The target was a cadherin domain of mouse Cadherin-3: VPPSKVIEAQEGISIGELVCIYTAQDPDKEDQKISYTISRDPANWLAVDPDSGQITAAGILDREDEQFVKNNVYEVMVLATDSGNPPTTGTGTLLLTLTDINDHGP

The starting binder was an antibody Fv: VH: QVQLQESGPGLVKPSQTLSLTCSFSGFSLSANNMAVGWIRQPSGKGLEWLAHIYWNDGTAYNPSLKSRLTISKDTSKNQVSLKITSVTAADTAVYFCAHSVLPSLRFYYWGQGTLVTVSS VL: DIQMTQSTSSLSASVGDRVTITCRASQSIDKLVNWYQQKPGKAVKLLIYYASRLQSGVPSRFSGSGSGTDYTLTISSLQQEDFATYFCQQFILRPTTFGQGTKLEIK

Backbone model:
């Protein structure tokens, strides 16, 4: 069963920048191939690399968008499929806590 | 099949603005997650990423060059343009455009490159 | 910025040899590395992505490995058409950066 993860992400992160790397890899099975897809991303703000689990911004994250964000959290579901015989698919939850982009920068 | 072709001025004098155009086919930059990037290579040296433009008008620039770079697109013409202001001899390079697709930061298809020489 | 260093700028080998090209990152990059082949007069070609995954259409004699800061590209049995310059690219942080390249010459 893929883990749930809580990640901080700065709102206004640029398109194509890394948000996080989501992994369902079992460290005891390092040669196991895992394939990743996003099953729920209602604002279409994210994209996942199916091979690496790299999640990047595909839209502008807006913590004040009350349609999709509750208590500064944007919830995403990721499917992870192993290379077993038969393959097993699990669902993981990614909770993005969105932070203000202009706190202390130059 | 995806193809990209760069065009540029060949020779530019120092302090002028260098303008480059990437013309492409086999994909549409209006399609979700599509992107075009610019990379350059000085003679006998490594590659340097310059900029990206995305299907949704997002842009990204190499921070070391950001003040001099502007990337733009004309989706109806399948073209992307890059401008570099205030050029010096250090901007002499072969310039490439390349196709990529979010979330991947892989450059799947490249043009053959166009040489730009900055000469006083 | 993350510096990518290919310590060998040029290397000679014979057809049939096993060749290894190395790339070192200035900090850990979590396998977010690609390898490219550049031949004079031809478009650059993606060979390996995510450290070890073979791009479609690339011969199986090419492979990649590594973790942390140290990554390698291996050609298991060198062919005449493999004469080229090879370079790595990290894509964990912007700006994405490339190694300076390793030129492989066939004797």
């Amino acid at each position: 069963v893929p883990p749930s993860k809580v990640i901080e992400a700065q709102e206004g992160i640029s398109i194509g920048e890394l948000v996080c790397i989501y992994t369902a890899q079992d460290p005891d099975k390092e040669d196991q191939k895992i394939s990743y897809t996003i099953s729920r991303d209602p604002a279409n703000w994210l994209a996942v690399d199916p091979d690496s689990g790299q999640i990047t911004a595909a839209g502008i994250l807006d913590r004040e968008d009350e349609q999709f964000v509750k208590n500064n959290v944007y919830e995403v579901m990721v499917l992870a499929t192993d290379s077993g015989n038969p393959p097993t698919t699990g669902t993981g939850t990614l909770l993005l806590t969105l932070t203000d982009i202009n706190d202390h920068g130059p | 099949q995806v193809q990209l072709q760069e065009s540029g001025p060949g020779l530019v004098k120092p302090s002028q603005t260098l303008s480059l155009t990437c013309s492409f086919s086999g994909f549409s930059l209006s399609a979700n997650n599509m992107a075009v990037g610019w990379i350059r290579q000085p003679s006998g040296k490594g590659l340097e990423w310059l900029a990206h433009i995305y299907w949704n008008d997002g842009t990204a620039y190499n921070p070391s060059l950001k003040s001099r770079l502007t990337i733009s697109k004309d989706t109806s013409k399948n073209q992307v343009s890059l401008k570099i202001t205030s050029v010096t001899a250090a901007d002499t390079a072969v310039y490439f455009c390349a196709h990529s697709v979010l979330p991947s930061l892989r450059f799947y298809y490249w043009g053959q490159g166009t040489l730009v020489t900055v000469s006083s | 910025d993350i510096q990518m260093t290919q310590s060998t700028s040029s290397l000679s080998a014979s057809v049939g040899d096993r060749v290894t090209i190395t790339c070192r990152a200035s900090q850990s990059i979590d396998k977010l590395v690609n390898w490219y082949q550049q031949k004079p007069g031809k478009a650059v070609k993606l060979l390996i992505y995510y450290a070890s995954r073979l791009q479609s259409g690339v011969p199986s004699r090419f492979s990649g490995s590594g973790s942390g800061t140290d990554y390698t590209l291996t050609i298991s049995s060198l062919q005449q058409e493999d004469f080229a310059t090879y370079f790595c690219q990290q894509f964990i942080l912007r700006p994405t950066t490339f190694g300076q390249g390793t030129k492989l010459e066939i004797k």

The site comprised strand residues I21, A47, V48, D49, Q54, T56 and A57, and loop residues I15, G16, E17, L18, K33, D51, S52 and A58. Target residues carry no prefix here, while H: and L: mark the binder's heavy and light chains, each numbered sequentially.

Every structure and binding outcome below came from computational prediction, and none was measured. Each variant was compared with the incumbent, the best design up to that point. The first incumbent, the starting Fv, could not be placed reliably on the target, so its contacts were unknown.

## Variant 1: H:unchanged, L:L32->T

L:L32->T put a smaller, more polar side chain in CDR-L1. With this mutation, the binder was predicted to bind less avidly. Its placement remained uncertain, so a need for leucine's nonpolar bulk was only a guess.

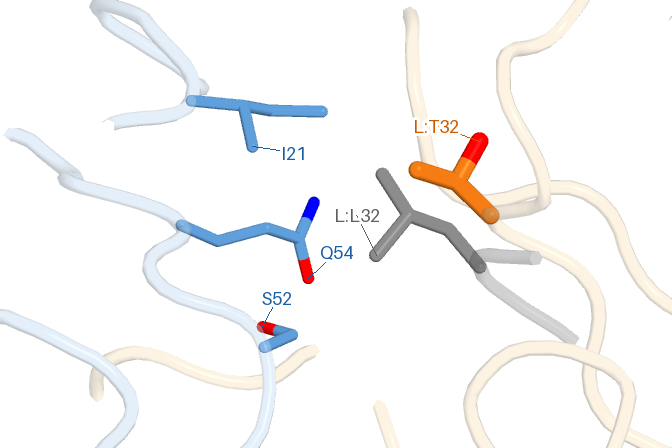
L:L32->T, with the old side chain in gray, the new one in orange, and target I21, S52 and Q54 in blue. Dashes in these pictures mark polar contacts in a single prediction; only those that persist from model to model count as bonds in the text.

## Variant 2: H:N56->L

In CDR-H2, H:N56->L exchanged an amide for a hydrocarbon of similar size. Predicted affinity went down. No dependable structure emerged, but leucine's side chain cannot form hydrogen bonds, which may have mattered here.

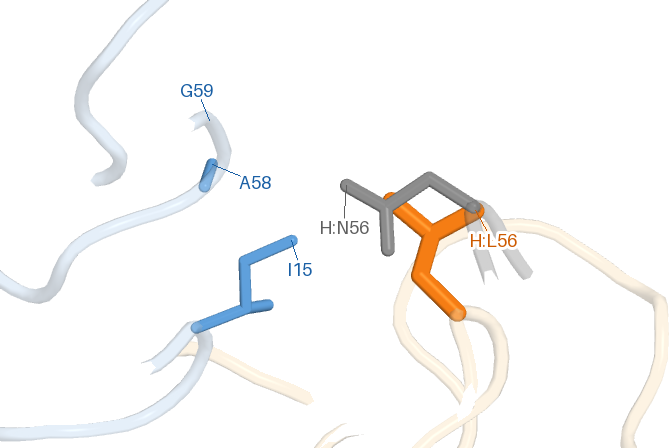
H:N56->L with target I15, A58 and G59.

## Variant 3: H:R106->H

H:R106->H replaced a long, positive side chain in CDR-H3 with a shorter, mostly neutral ring. Our model estimated that this diminished binding. The complex stayed unresolved, though losing a positive charge could plausibly hurt at a site containing several acids.

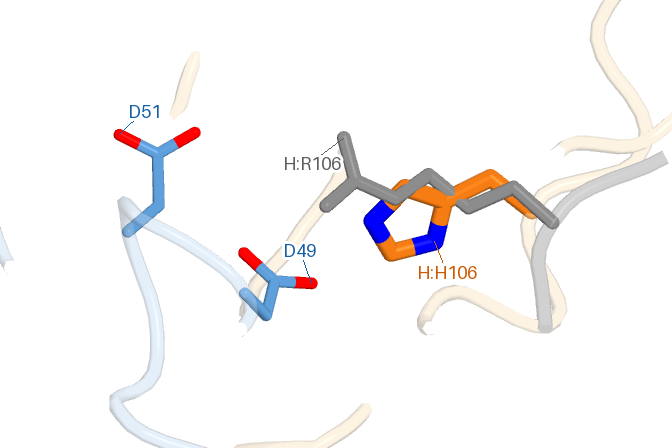
H:R106->H with target D49 and D51.

## Variant 4: H:W55->N

H:W55->N traded a large aromatic side chain in CDR-H2 for a small amide. With asparagine, the binder was expected to hold the target less tightly. There were no trustworthy contacts to inspect, but tryptophan may have offered more surface to bury.

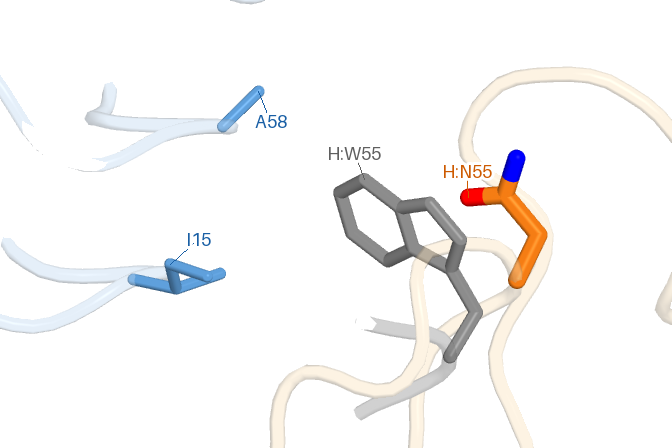
H:W55->N with target I15 and A58.

## Variant 5: H:R106->N and L:R94->I

H:R106->N and L:R94->I removed positive charges from CDR-H3 and CDR-L3 together. The pair was flagged as lowering predicted affinity. With neither mutation tested alone and no settled structure, the loss could not be assigned to either.

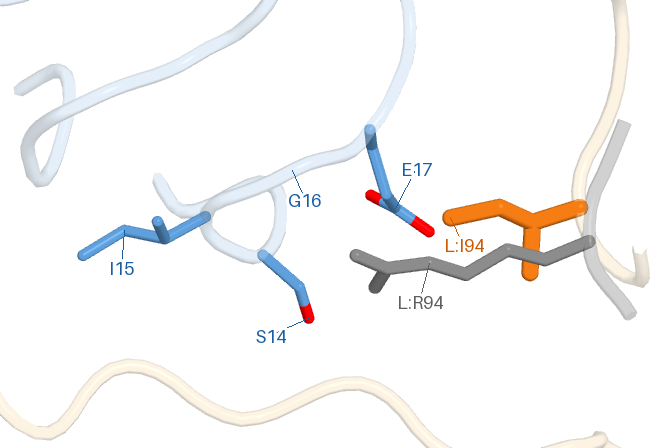
L:R94->I with target S14, I15, G16 and E17.

## Variant 6: H:L102->H

H:L102->H put a polar ring in place of an aliphatic side chain in CDR-H3. Our model estimated that it weakened binding, and the starting design remained the incumbent. The binding geometry was again uncertain, but the result suggested a preference for a nonpolar residue.

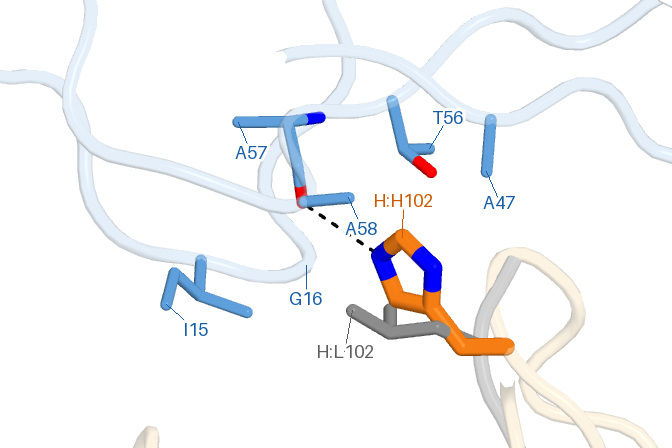
H:L102->H with target I15, G16, A47, T56, A57 and A58.

## Variant 7: H:L105->Q

Further along CDR-H3, H:L105->Q replaced another leucine with a flexible, neutral amide. With glutamine, the binder was predicted to bind more avidly, and this variant became the incumbent.

The complex could now be modelled with confidence, yet H:Q105 only grazed G16. So slight a contact did not explain the gain. Glutamine may have suited a partly exposed position or favored a better loop shape.

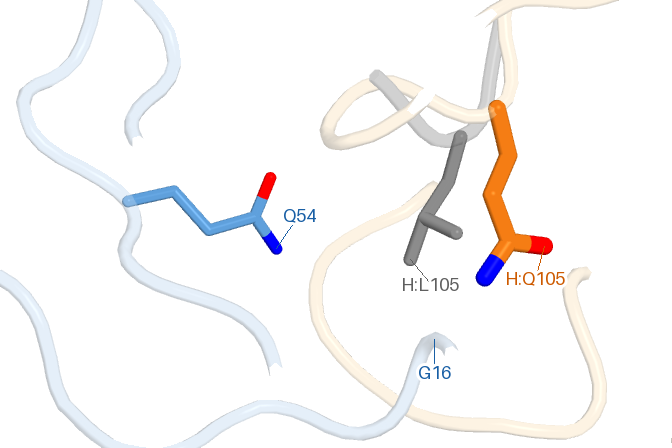
H:L105->Q with target G16 and Q54.

## Variant 8: L:Y50->L

L:Y50->L removed a CDR-L2 tyrosine that rested against D51 and S52. Predicted affinity fell, and the binder could no longer be placed reliably. A flat ring with a hydroxyl probably suited this polar loop better than a branched hydrocarbon did.

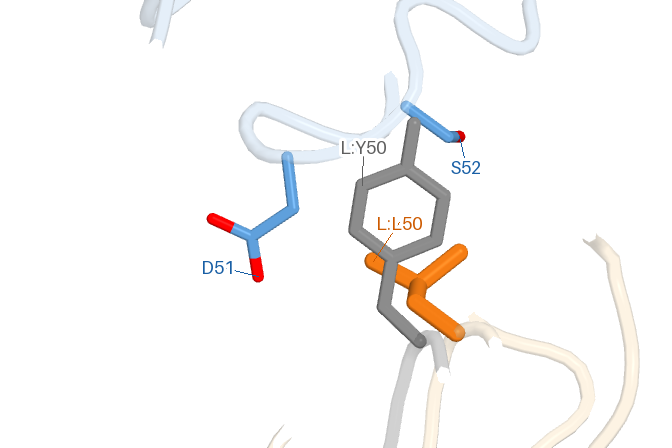
L:Y50->L with target D51 and S52.

## Variant 9: L:I92->T

L:I92->T altered a CDR-L3 residue in light contact with L18, I21 and Q54. Our model estimated that it sharply diminished binding, and no dependable pose remained. Threonine kept isoleucine's branching but was smaller and more polar, which may have been costly beside two hydrophobic target residues. Faint contacts had not meant that the position was free to vary.

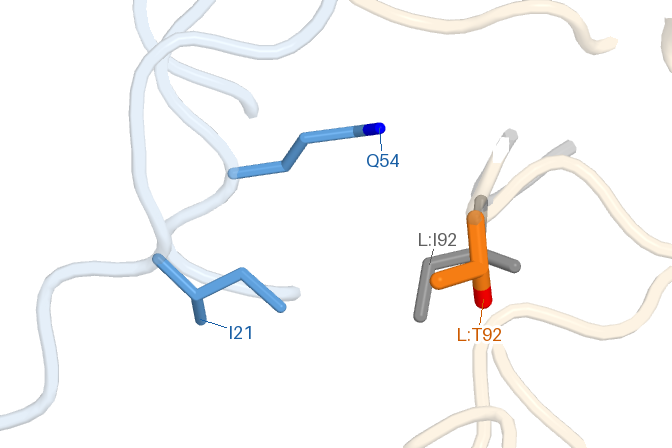
L:I92->T with target I21 and Q54.

## Variant 10: L:D30->E

L:D30->E lengthened a CDR-L1 acid that brushed I21. With glutamate, the binder was expected to bind about as before, so the mutation was not kept. L:E30 also just reached I21, and the same charge in a marginal contact probably changed little.

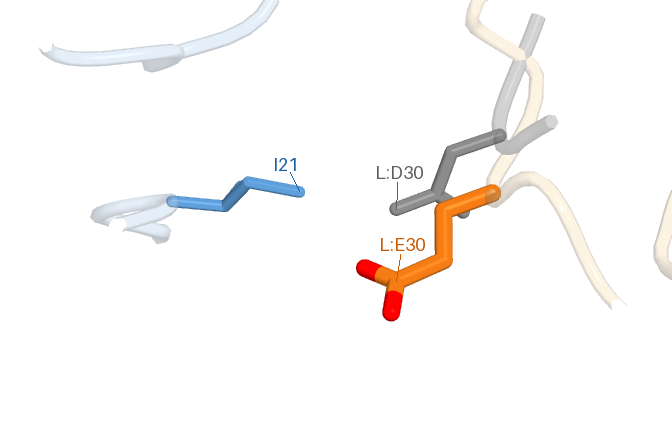
L:D30->E with target I21.

## Variant 11: H:A60->D

H:A60->D added an acid where a CDR-H2 alanine lightly touched I15. Computed affinity went down, and the pose became uncertain. A carboxylate needs water or polar partners, and the neighborhood of I15 may have offered too little of either.

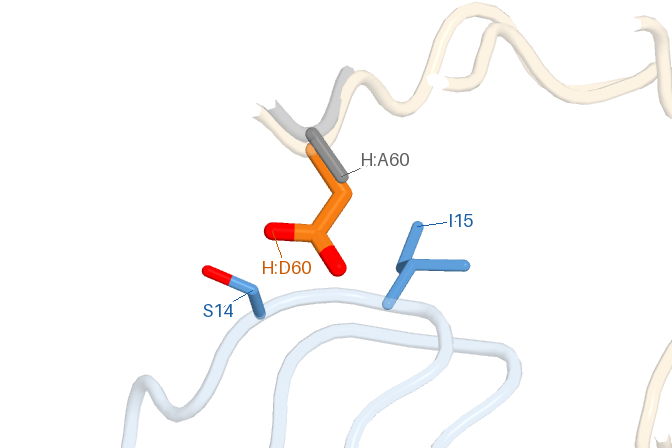
H:A60->D with target S14 and I15.

## Variant 12: H:L102->E

H:L102->E put a negative charge in place of the CDR-H3 leucine, which in the incumbent lay against A58. Our model estimated that this greatly reduced binding. No reliable contacts remained to examine. As with histidine, the likely cost was a lost nonpolar contact, perhaps compounded by having to bury a charge.

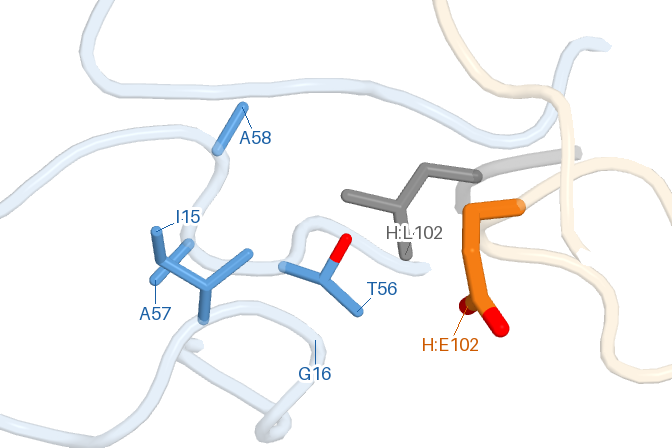
H:L102->E with target I15, G16, T56, A57 and A58.

## Variant 13: H:L102->D

H:L102->D placed the shorter acid at the same contact with A58. With aspartate, the binder was predicted to bind far less avidly, again without a trustworthy pose. Both acids fared badly, which pointed to charge and polarity more than side-chain length.

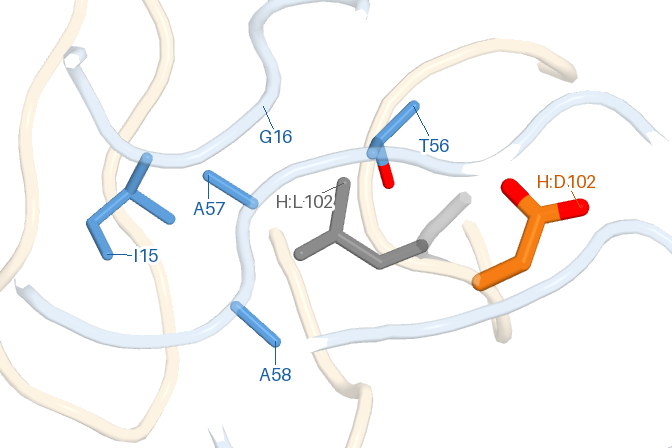
H:L102->D laid onto the earlier design's pose, with target I15, G16, T56, A57 and A58.

## Variant 14: L:I92->L and L:R94->L

L:I92->L and L:R94->L changed CDR-L3 in two places. The isoleucine had skimmed L18, I21 and Q54, while the arginine had lain along G16 and E17 and hydrogen-bonded to the backbone of I15 and G16. Predicted affinity went up, and both mutations joined H:L105->Q in the incumbent.

L:L92 now packed against L18, and L:L94 still covered G16 and E17, without the hydrogen bonds. Elsewhere, L:L93 gained contact with L18 and H:L102 with A47. Better nonpolar packing may have outweighed the lost bonds, although neither mutation could be credited alone.

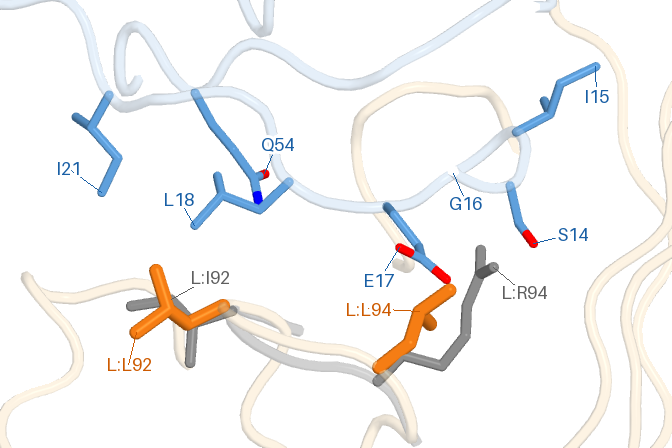
L:I92->L and L:R94->L with target S14 through L18, I21 and Q54.

## Variant 15: L:Y50->R

L:Y50->R put a positive charge where tyrosine met D51 and S52. Our model estimated that it diminished binding, so tyrosine stayed.

L:R50 kept both contacts and added a salt bridge to D51 and a hydrogen bond to its backbone, but L:R53 lost its packing against D51. The two arginines may have competed for one acid. Taken with the leucine variant, this suggested that the aromatic ring itself was useful.

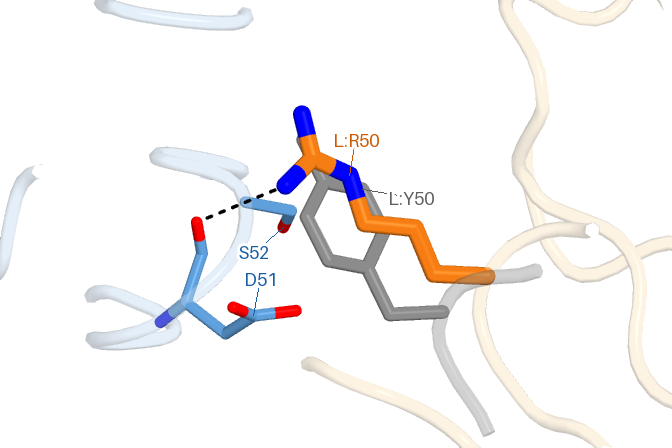
L:Y50->R with target D51 and S52.

## Variant 16: L:R53->Q

L:R53->Q neutralized a CDR-L2 arginine that leaned on D51 and formed a salt bridge with it, but also sat near the positive K33. With glutamine, the binder was predicted to bind much as before, and the incumbent stood. L:Q53 retained only a glancing contact with K33. Losing an attraction and a repulsion together may have roughly cancelled out.

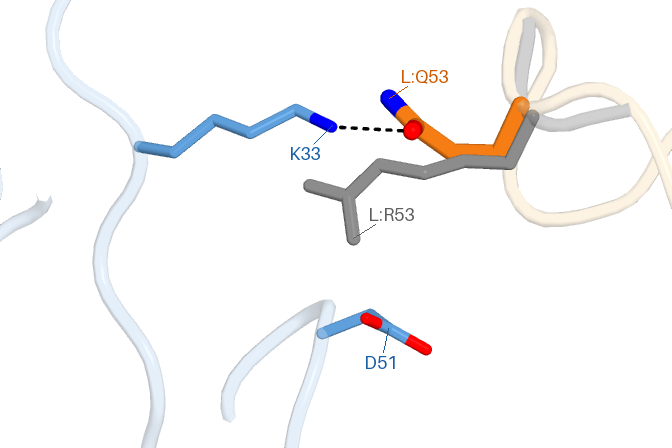
L:R53->Q with target K33 and D51.

## Variant 17: H:N33->L

H:N33->L replaced a CDR-H1 amide that scarcely reached A47. Computed affinity rose, and the mutation was carried forward. H:L33 settled against A47, whose methyl group was probably better matched by a hydrocarbon than by a polar amide.

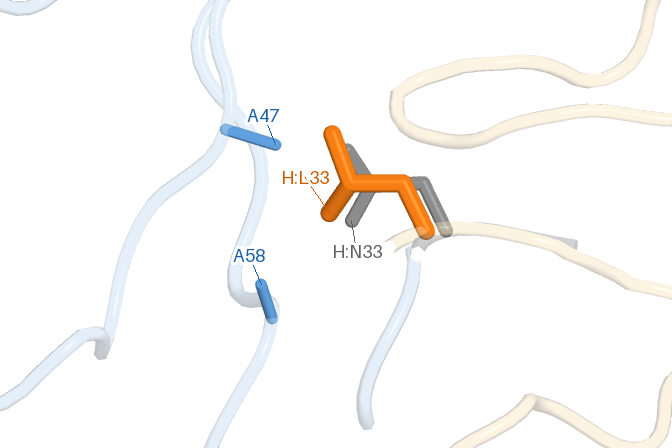
H:N33->L with target A47 and A58.

## Variant 18: L:F91->S

L:F91->S shrank a CDR-L3 phenylalanine that pressed against Q54 and hydrogen-bonded to it through the binder's backbone. Our model estimated that this boosted binding, making the variant the incumbent.

L:S91 gave up the packing but kept the backbone bond. Meanwhile, framework residue L:Y49 gained contact with D51, and L:L92 with I21. Removing the bulky ring may have let the surrounding light chain fit more closely.

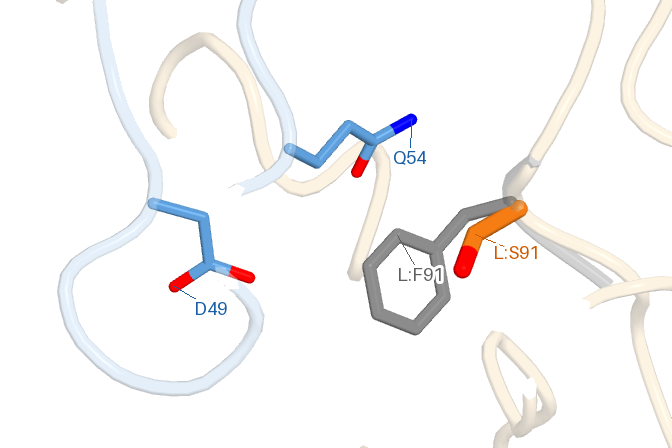
L:F91->S with target D49 and Q54.

## The best design and what the predictions favored

The overall best design was: VH: QVQLQESGPGLVKPSQTLSLTCSFSGFSLSANLMAVGWIRQPSGKGLEWLAHIYWNDGTAYNPSLKSRLTISKDTSKNQVSLKITSVTAADTAVYFCAHSVLPSQRFYYWGQGTLVTVSS VL: DIQMTQSTSSLSASVGDRVTITCRASQSIDKLVNWYQQKPGKAVKLLIYYASRLQSGVPSRFSGSGSGTDYTLTISSLQQEDFATYFCQQSLLLPTTFGQGTKLEIK

It carried H:N33->L, H:L105->Q, L:F91->S, L:I92->L and L:R94->L. It was predicted to bind far better than the start, with a confidently modelled interface.

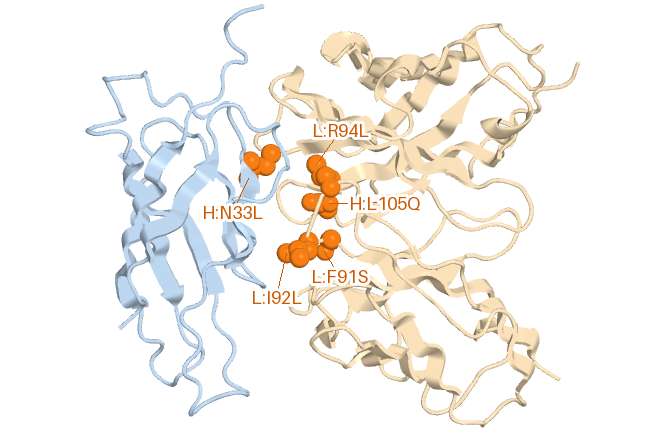
The whole final complex, with the target in pale blue, the binder in pale orange and the side chains that differ from the start as orange spheres.

The predictions favored nonpolar side chains over two patches of the target. On the heavy-chain side, H:L33 met A47, H:L102 spanned A47 and A58, and H:P103 lay across A47, V48, D49 and T56. The rings of H:Y54 and H:W55 covered I15 and A58, respectively. On the light-chain side, L:L32, L:L92 and L:L93 covered the L18 and I21 patch, with L:L94 along G16 and E17.

The polar parts of the site were matched by specific partners. H:R106 formed salt bridges with D49 and D51, and tyrosines L:Y49 and L:Y50 lay against the D51 loop. H:N56 hydrogen-bonded to the backbone of A58, and the backbones of L:S91 and L:L92 bonded to Q54. Serine was preferred to phenylalanine at L:91 and glutamine to leucine at H:105, while L:30 and L:53 each tolerated the one substitution tried.

Above all, the predictions argued against acids at H:102 and threonine at L:92. They also disfavored histidine at H:102, an acid at H:60, smaller polar residues at L:32 and H:55, and giving up the amide at H:56, the arginine at H:106 or the tyrosine at L:50, even when replacing that tyrosine offered a new salt bridge.